The starting design was a 123-residue nanobody (VHH) modelled against the ribonuclease VapC from Spirosoma, with all three CDR loops resting on a largely helical face of the target.

Target sequence: MTNPSGLFVDTNALIRLLEGDELVITLLSDRLVYASVITEMEMQCKANQPTEERKLIKSLLNDCIIIELTPQVKLEAIKIRRTTRMKLMDSIVAASARFHGLPIVTGDNAFERVAHLDLILLPPR

Starting nanobody: QVQLQESGGGLVQAGGSLRLTCALSERIQFLNAMGWFRQPPGKEREFVASLSWIDGSTHYTDSVKGRFTISRDNAENTLYLQMNSLKTEDTAVYYCAANVGFPGTGEEYYNYWGQGTQVTVSS

A model of the two together, with the target as the first chain:
């Protein structure tokens, strides 16, 4: 694709997509969707999840581009945590988006504290 | 814009067959399943059949089991409903629908809808 319009999503944004949130479905349509390894893990850790839901989650994650916790992302996360006092997991999510220059789609306004992070803040459901 | 367009409806005598076709205008990102619903005269729209885009599994409402078959083409841009042994109670407007969320048989699980095609089964 010579015109990539990629969006980075956090875990809650992907859950809203799977729950049929029309705003999220429309926003992510025809976009490259990126997520952190944190989201990849969080989506698959729920106990007692029905088999059909687990298959859908795997298929969804396979359609996402997963940003690994590389040395570069790790360093970025340390900087973000130091400057914002965000929780470490949130700092990794923010770093994954910021290091790769991707706007983050989230319902969490705490990400507003991260300098130089393009933010698409979802309204409450 | 994703568009779903049904075709293949018409008038048929009881015991006859019809094949409904649903054309997808473009690939639907995150597509998990497609299905057929129908709205009989004077009644609420009801689930008929679904086909998982993930593993190909099918689900049918009890009244059509053994008579209707849901399938898709190899290019995955066309959904079919083969309707055999048609009965007058199968008379309805048939809708194609697509689900990008968690599975279910209710309308609330489906995010994209066609405009419908009329099927009339005469006695």
């Amino acid at each position: 694709m010579t015109n990539p319009s990629g969006l980075f999503v956090d875990t809650n944004a992907l859950i809203r997509l799977l729950e049929g949130d029309e705003l999220v479905i429309t926003l992510l349509s025809d976009r490259l969707v990126y997520a952190s390894v944190i989201t990849e893990m969080e989506m698959q850790c729920k106990a007692n999840q029905p088999t059909e839901e687990r298959k859908l989650i795997k298929s969804l994650l396979n359609d996402c581009i997963i940003i690994e916790l590389t040395p570069q992302v790790k360093l970025e996360a340390i900087k973000i945590r130091r400057t914002t006092r965000m929780k470490l997991m949130d700092s990794i999510v923010a770093a994954s988006a910021r290091f790769h220059g991707l706007p983050i789609v989230t319902g969490d306004n705490a990400f507003e504290r991260v300098a130089h992070l393009d933010l698409i803040l979802l309204p409450p459901r | 814009q994703v568009q779903l367009q049904e075709s293949g409806g018409g008038l048929v005598q009881a015991g006859g067959s019809l094949r409904l076709t649903c054309a997808l205008s473009e690939r639907i990102q995150f597509l998990n399943a497609m299905g057929w619903f129908r709205q009989p005269p004077g009644k609420e729209r009801e689930f008929v059949a679904s086909l998982s885009w993930i593993d190909g599994s099918t689900h049918y409402t009890d009244s059509v089991k053994g008579r209707f078959t849901i399938s898709r083409d190899n290019a995955e841009n066309t959904l079919y409903l083969q309707m055999n042994s048609l009965k007058t109670e199968d008379t309805a407007v048939y809708y194609c629908a697509a689900n990008v969320g968690f599975p279910g048989t209710g309308e609330e699980y489906y995010n994209y809808w066609g405009q419908g095609t009329q099927v009339t089964v005469s006695s």

Nothing was measured in the laboratory: all structures and effects on binding were computed predictions. Residues are numbered sequentially along each chain, not by an antibody convention.

In CDR1, the binder's Phe30 lay against target Leu17, Val33, Leu60 and Asp63, while its Gln29 hydrogen-bonded to the backbone of target Asp30 and Arg31. In CDR2, Ile54 touched target Ser59, and Asp55 formed a salt bridge with target Lys55. CDR3 placed Val100 on target Ile25 and joined the backbone of Phe102 to that of target Leu18 by a hydrogen bond. This design served as the first lead.

The first mutant changed binder Pro103 to Asp, and the complex was predicted to be less tight than that of the current lead. The proline had rested against target Glu52, whereas the mutant could not be placed reliably. Aspartate would bring a negative charge near that glutamate and also free a backbone that proline restrains, either of which may have hurt.

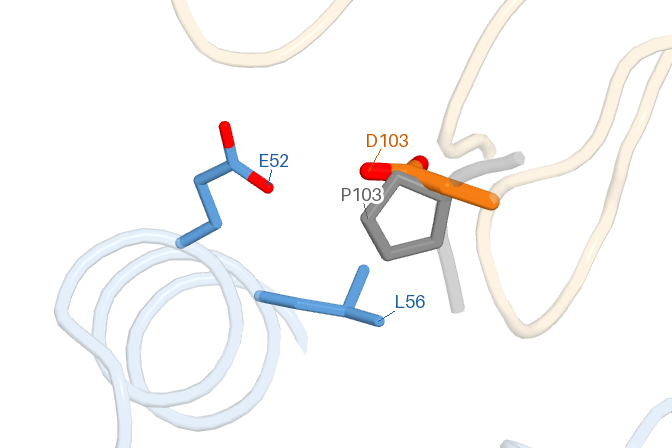
Binder Pro103 to Asp beside target Glu52 and Leu56, with the old side chain gray, the new one orange and target residues blue. These views use one predicted model apiece and draw its polar contacts as dashes; the discussion ignores those that don't recur across predictions.

With Gly101 to Ala and Pro103 to Arg, the binder was predicted to hold the target more loosely. Gly101 had only grazed target Leu17, Leu18 and Leu56, and no dependable arrangement emerged for the mutant. Although arginine might have complemented target Glu52, losing the proline ring or adding a methyl group at position 101 may have disturbed the loop.

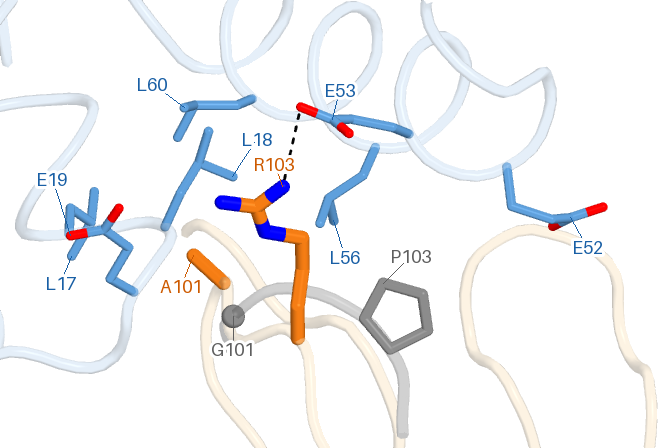
Binder Gly101 to Ala and Pro103 to Arg, with target Leu17, Leu18, Glu52, Glu53 and Leu56.

Phe30 to Ile and Phe102 to Tyr on the binder sent predicted binding up relative to the current lead. Ile30 kept target Leu17 and Leu60 and exchanged Val33 and Asp63 for Ile25, giving it aliphatic neighbors that suit its branched side chain. Tyr102 preserved the backbone bond and the contacts with target Leu18, Glu19 and Glu53, and touched Ile57 instead of Leu56. Elsewhere, binder Glu26 gained a hydrogen bond to target Ser29, and binder Asn32 left target Leu56. Neither mutation could be credited alone, and both were carried forward.

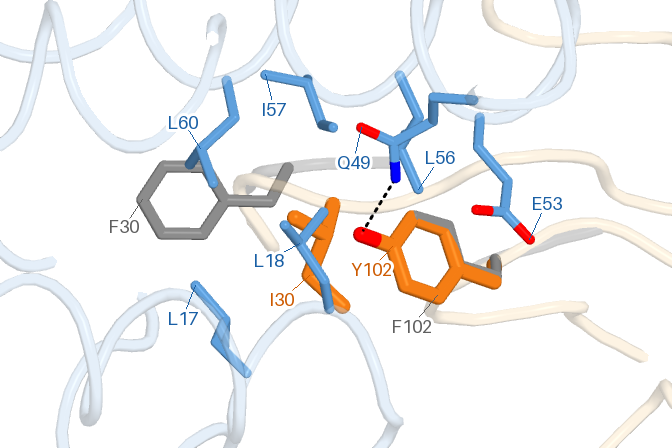
Binder Phe30 to Ile and Phe102 to Tyr, with target Leu17, Leu18, Glu53, Ile57 and Leu60.

With Ile54 to His installed, the nanobody was expected to be a far inferior binder. In the current lead, Ile54 leaned on target Leu56, a pairing of two nonpolar side chains. The mutant had no trustworthy binding geometry, perhaps because a polar, flat imidazole was a poor substitute beside that leucine.

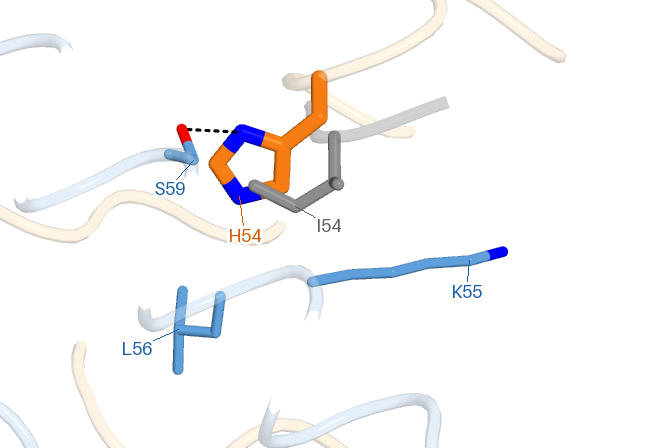
Binder Ile54 to His, with target Lys55, Leu56 and Ser59.

As a result of binder mutations Ile54 to Asp and Tyr112 to Leu, computed affinity decreased sharply. The original residues had covered target Leu56 and Ile25, respectively, and the position of the mutant was uncertain. A carboxylate is costly to bury against leucine, and Leu112 might not have reached as far as the aromatic ring, but the two effects were not separated.

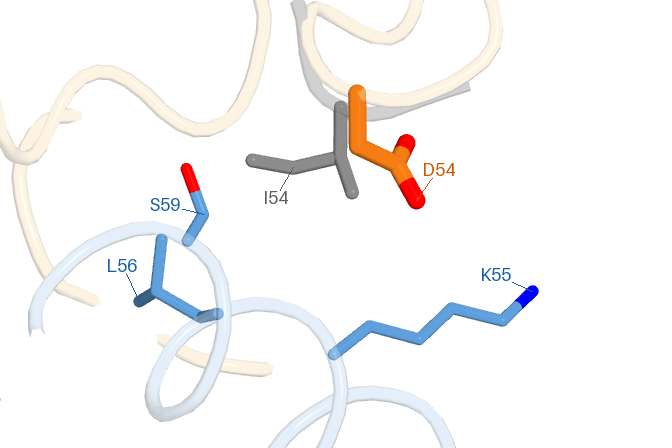
Binder Ile54 to Asp, laid onto the earlier design's pose, with target Lys55, Leu56 and Ser59.

Gly101 to Lys and Tyr112 to Asn were evaluated next, and the resulting nanobody was modelled as a much looser binder than the current lead. No convincing complex was found. Lysine would introduce a long, charged chain where glycine had skimmed the target's leucines, while asparagine would offer target Ile25 little nonpolar surface. Either could have accounted for the loss.

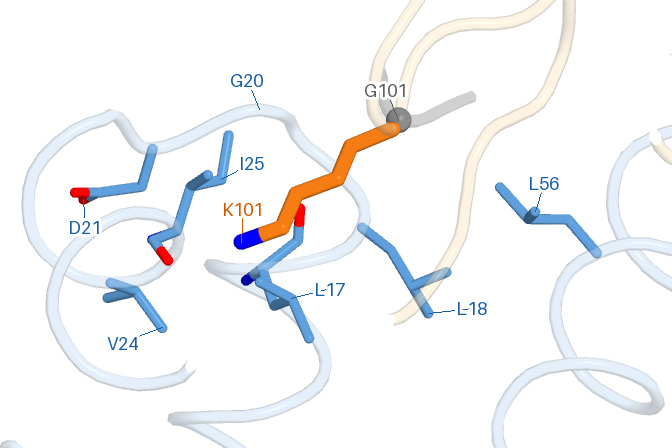
Binder Gly101 to Lys, laid onto the earlier design's pose, with target Leu17, Leu18, Ile25 and Leu56.

The complex with the binder's Gln29 to Asn mutant was predicted to be far less tight than that of the current lead. Gln29 had been hydrogen-bonded to the backbone of target Leu28 and Arg31, and the mutant could not be confidently positioned. Asparagine carries the same amide on a chain one methylene shorter, so it may have fallen short of those partners in this setting.

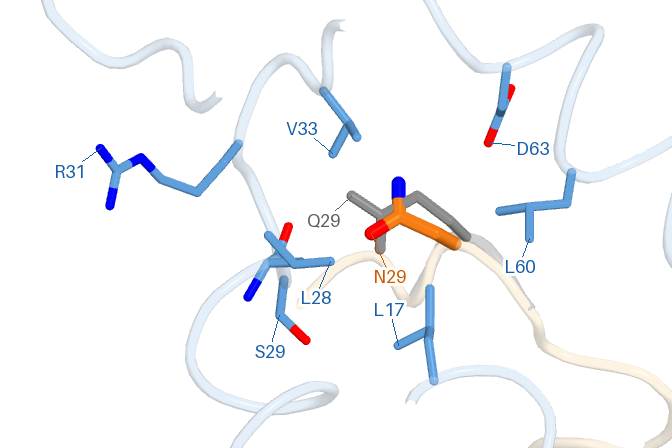
Binder Gln29 to Asn, with target Leu28, Ser29, Arg31 and Asp63.

As for Arg27 to Tyr, this binder was predicted to grip the target more tightly. Its backbone hydrogen bonds to target Asp30 survived, while the salt bridge to target Asp63 gave way to a hydrogen bond and close packing with the same residue. An exposed salt bridge often yields little because water competes for both charges, and tyrosine may have done better by burying surface while retaining a polar link. Tyr27 joined Ile30 and Tyr102 in the current lead.

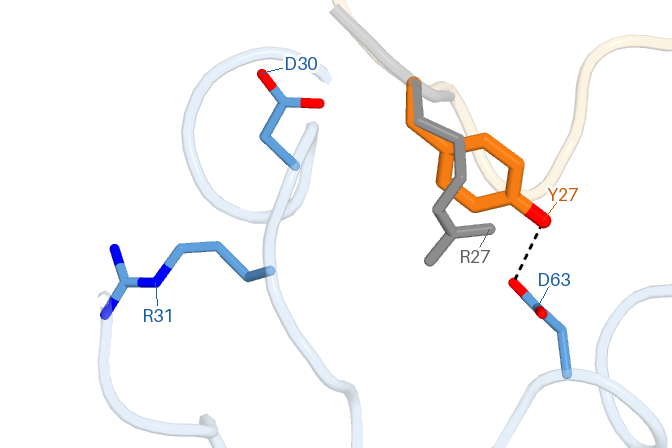
Binder Arg27 to Tyr, with target Asp30, Arg31 and Asp63.

Tyr27 to Arg, Gln29 to Asn and Tyr102 to Arg on the binder brought predicted binding far down, leaving no reliable picture of the complex. The mutant undid the tyrosine contact with target Asp63, shortened the amide that had reached the target backbone, and removed the ring lying against target Leu18, Glu19, Glu53 and Ile57. The first two changes had each been unfavorable in single comparisons, so several losses may have combined.

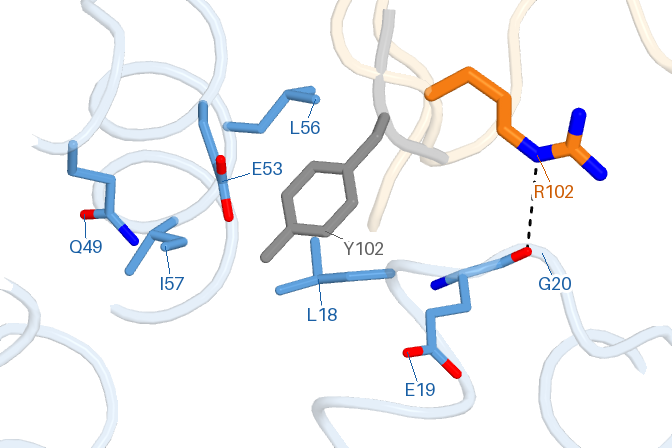
Binder Tyr102 to Arg, with target Leu18, Glu19, Gly20, Glu53 and Ile57.

With Gln29 to Asn and Tyr102 to Arg installed and Tyr27 retained, the nanobody was again expected to be a much poorer binder. Its placement was too uncertain to show what replaced the bonds to target Leu28 and Arg31 or the ring's contacts around target Leu18. Keeping Tyr27 was evidently not enough to offset this pair.

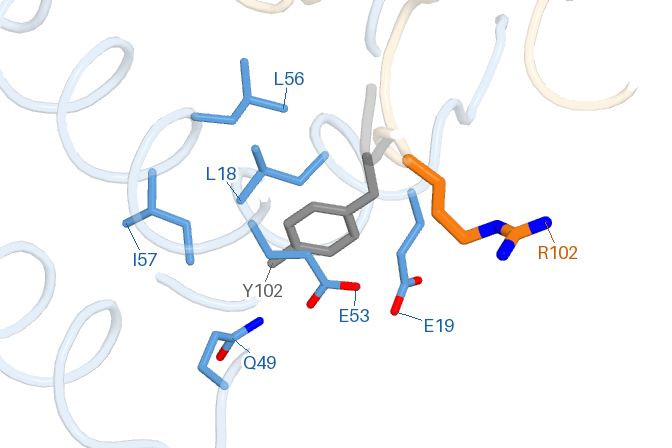
Binder Tyr102 to Arg, laid onto the earlier design's pose, with target Leu18, Glu19, Glu53 and Ile57.

Following binder mutations Tyr27 to Arg, Gln29 to Thr and Tyr102 to Leu, computed affinity fell steeply, and the mutant found no well-defined seat. Threonine may have been too short to bond with target Leu28 and Arg31 as glutamine had. Leucine kept position 102 nonpolar but lacked the ring that had stretched from target Leu18 to Ile57. With Tyr27 also gone, no single cause could be assigned.

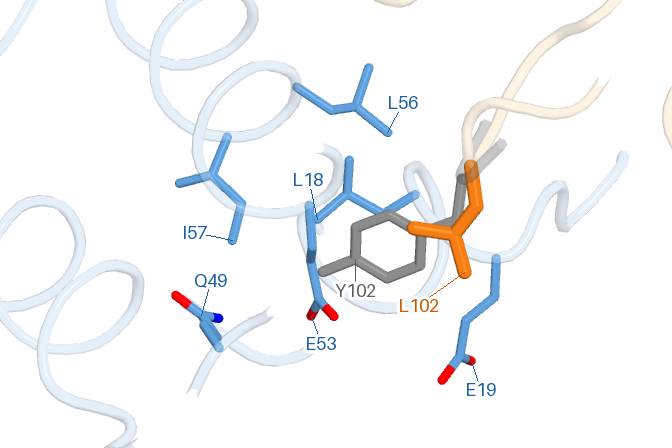
Binder Tyr102 to Leu, with target Leu18, Glu19, Glu53 and Ile57.

The next mutant carried Ile30 to Phe and Leu31 to Val in CDR1, and it was modelled as a looser binder than the current lead. Ile30 had nestled among target Leu17, Leu18, Ile25, Leu56 and Leu60, whereas the phenylalanine returned to target Leu17, Val33, Leu60 and Asp63. The binder shifted, its Glu26 losing the hydrogen bond to target Ser29 and its Tyr102 gaining one to target Glu53. Binder position 31 made no lasting contact before or after, and these exchanges did not clearly explain the decline.

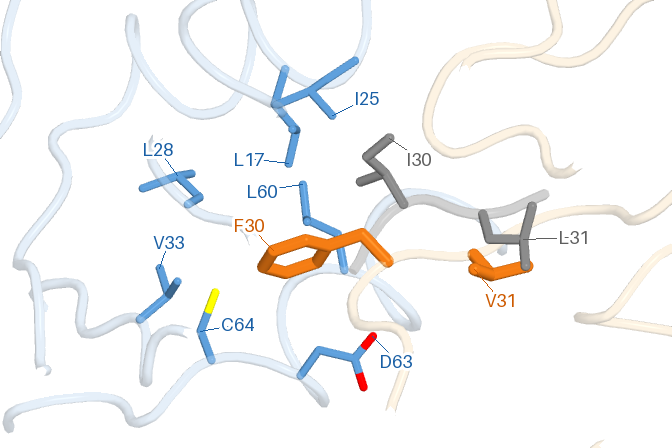
Binder Ile30 to Phe and Leu31 to Val, with target Leu17, Ile25, Val33, Leu60 and Asp63.

When the binder carried Tyr102 to Arg alone, the complex was predicted to be far weaker than that of the current lead. Tyrosine had supplied a backbone bond to target Leu18 and a broad ring surface, and no secure arrangement replaced them. Target Glu19 and Glu53 might seem natural partners for arginine, but with Gln29 and Ile30 in the binder, charge attraction apparently could not compensate for the lost ring.

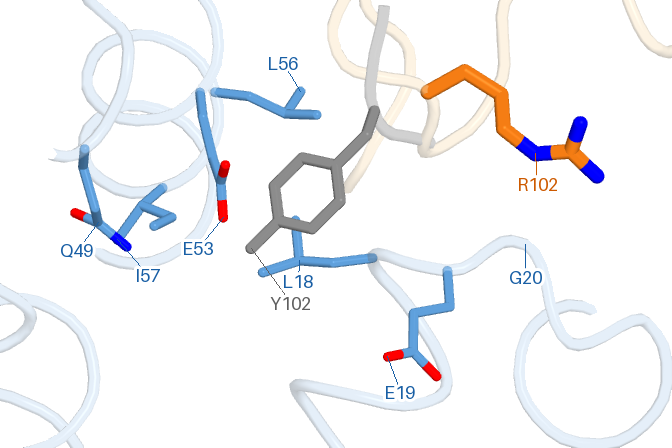
Binder Tyr102 to Arg, with target Leu18, Glu19, Glu53, Leu56 and Ile57.

Given Gln29 to Asn, Ile30 to Phe and Tyr102 to Arg together, the binder was predicted to hold the target far more tightly. It settled into a shifted position. Asn29 lay against target Ser29, bonded to it backbone to backbone, and also hydrogen-bonded to the backbone of target Arg31 and Asp63. Phe30 occupied a largely hydrophobic patch formed by target Leu17, Leu28, Val33, Leu60, Asp63 and Cys64. Arg102 ran along target Leu18, Glu19 and Gly20, with neither the old backbone bond nor a salt bridge. The binder's Gln1 and Val2 reached target Asp30 and Ser29 as its Glu26 withdrew.

Only Phe30 distinguished this mutant from the much poorer one carrying Asn29 and Arg102, so it was decisive in that background, although it had not helped when paired with Val31. A plausible reading is that the ring and the shorter amide together let CDR1 settle differently, in a position that accommodated arginine. All three mutations were kept.

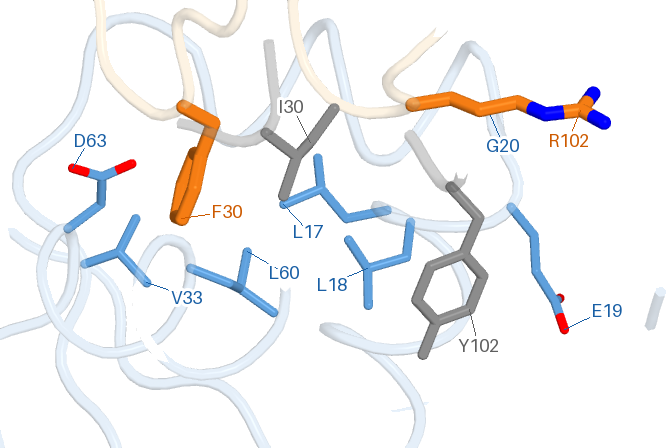
Binder Ile30 to Phe and Tyr102 to Arg, with target Leu17, Leu18, Glu19, Gly20, Val33, Leu60 and Asp63.

Glu26 to Thr, Phe30 to Ala and Gly101 to Asn on the binder drove predicted binding far below that of the current lead, and the mutant's location became unclear. Glu26 had made no persistent contact, and Gly101 had just brushed target Leu17, Leu18 and Ile25. Removing the Phe30 ring from its hydrophobic patch was the likeliest cause, although asparagine might also have crowded CDR3.

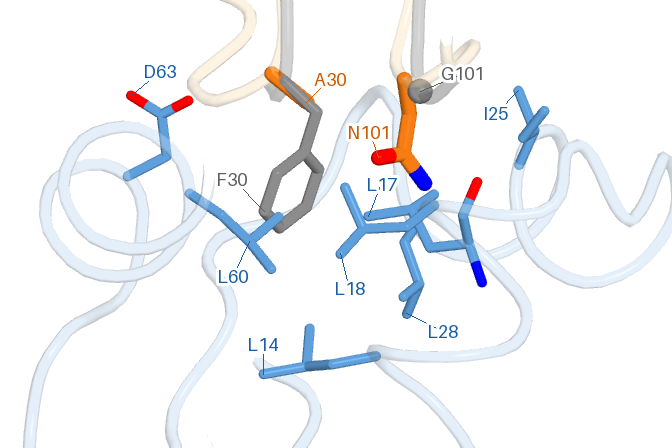
Binder Phe30 to Ala and Gly101 to Asn, laid onto the earlier design's pose, with target Leu17, Leu18, Ile25, Leu28 and Leu60.

The best design overall therefore differed from the start by Arg27 to Tyr, Gln29 to Asn and Phe102 to Arg, with Phe30 restored. It was predicted to bind far better than the starting nanobody, through a confidently modelled interface.

Final nanobody: QVQLQESGGGLVQAGGSLRLTCALSEYINFLNAMGWFRQPPGKEREFVASLSWIDGSTHYTDSVKGRFTISRDNAENTLYLQMNSLKTEDTAVYYCAANVGRPGTGEEYYNYWGQGTQVTVSS

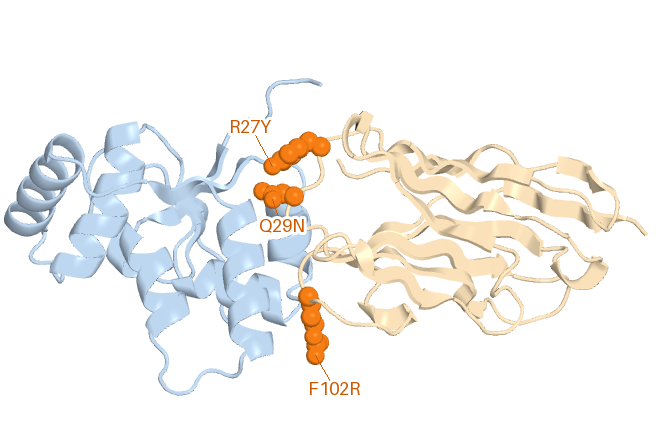
The whole final complex, with the target pale blue, the binder pale orange and side chains that differ from the start as orange spheres.

The predictions favored a binder anchored through CDR1. It had a large hydrophobic ring at position 30 against target Leu17, Leu28, Val33 and Leu60, an amide at 29 bonding to the target backbone, and a tyrosine at 27, which finally lay against target Met1, Asp30, Arg31 and Leu32. Binder positions 29, 30 and 102 were best chosen as a set: Gln29 and Tyr102 suited Ile30, whereas Asn29 and Arg102 were favored only together with Phe30. Around this core, binder Val100 and Tyr112 covered target Ile25, binder Pro103 met target Leu56, and binder Asp55 paired with target Lys55.

The predictions disfavored polar or charged replacements for binder Ile54 and Pro103. They also went against every mutant that enlarged Gly101, replaced Tyr112 or cut Phe30 down to alanine, though those changes were only tried alongside others.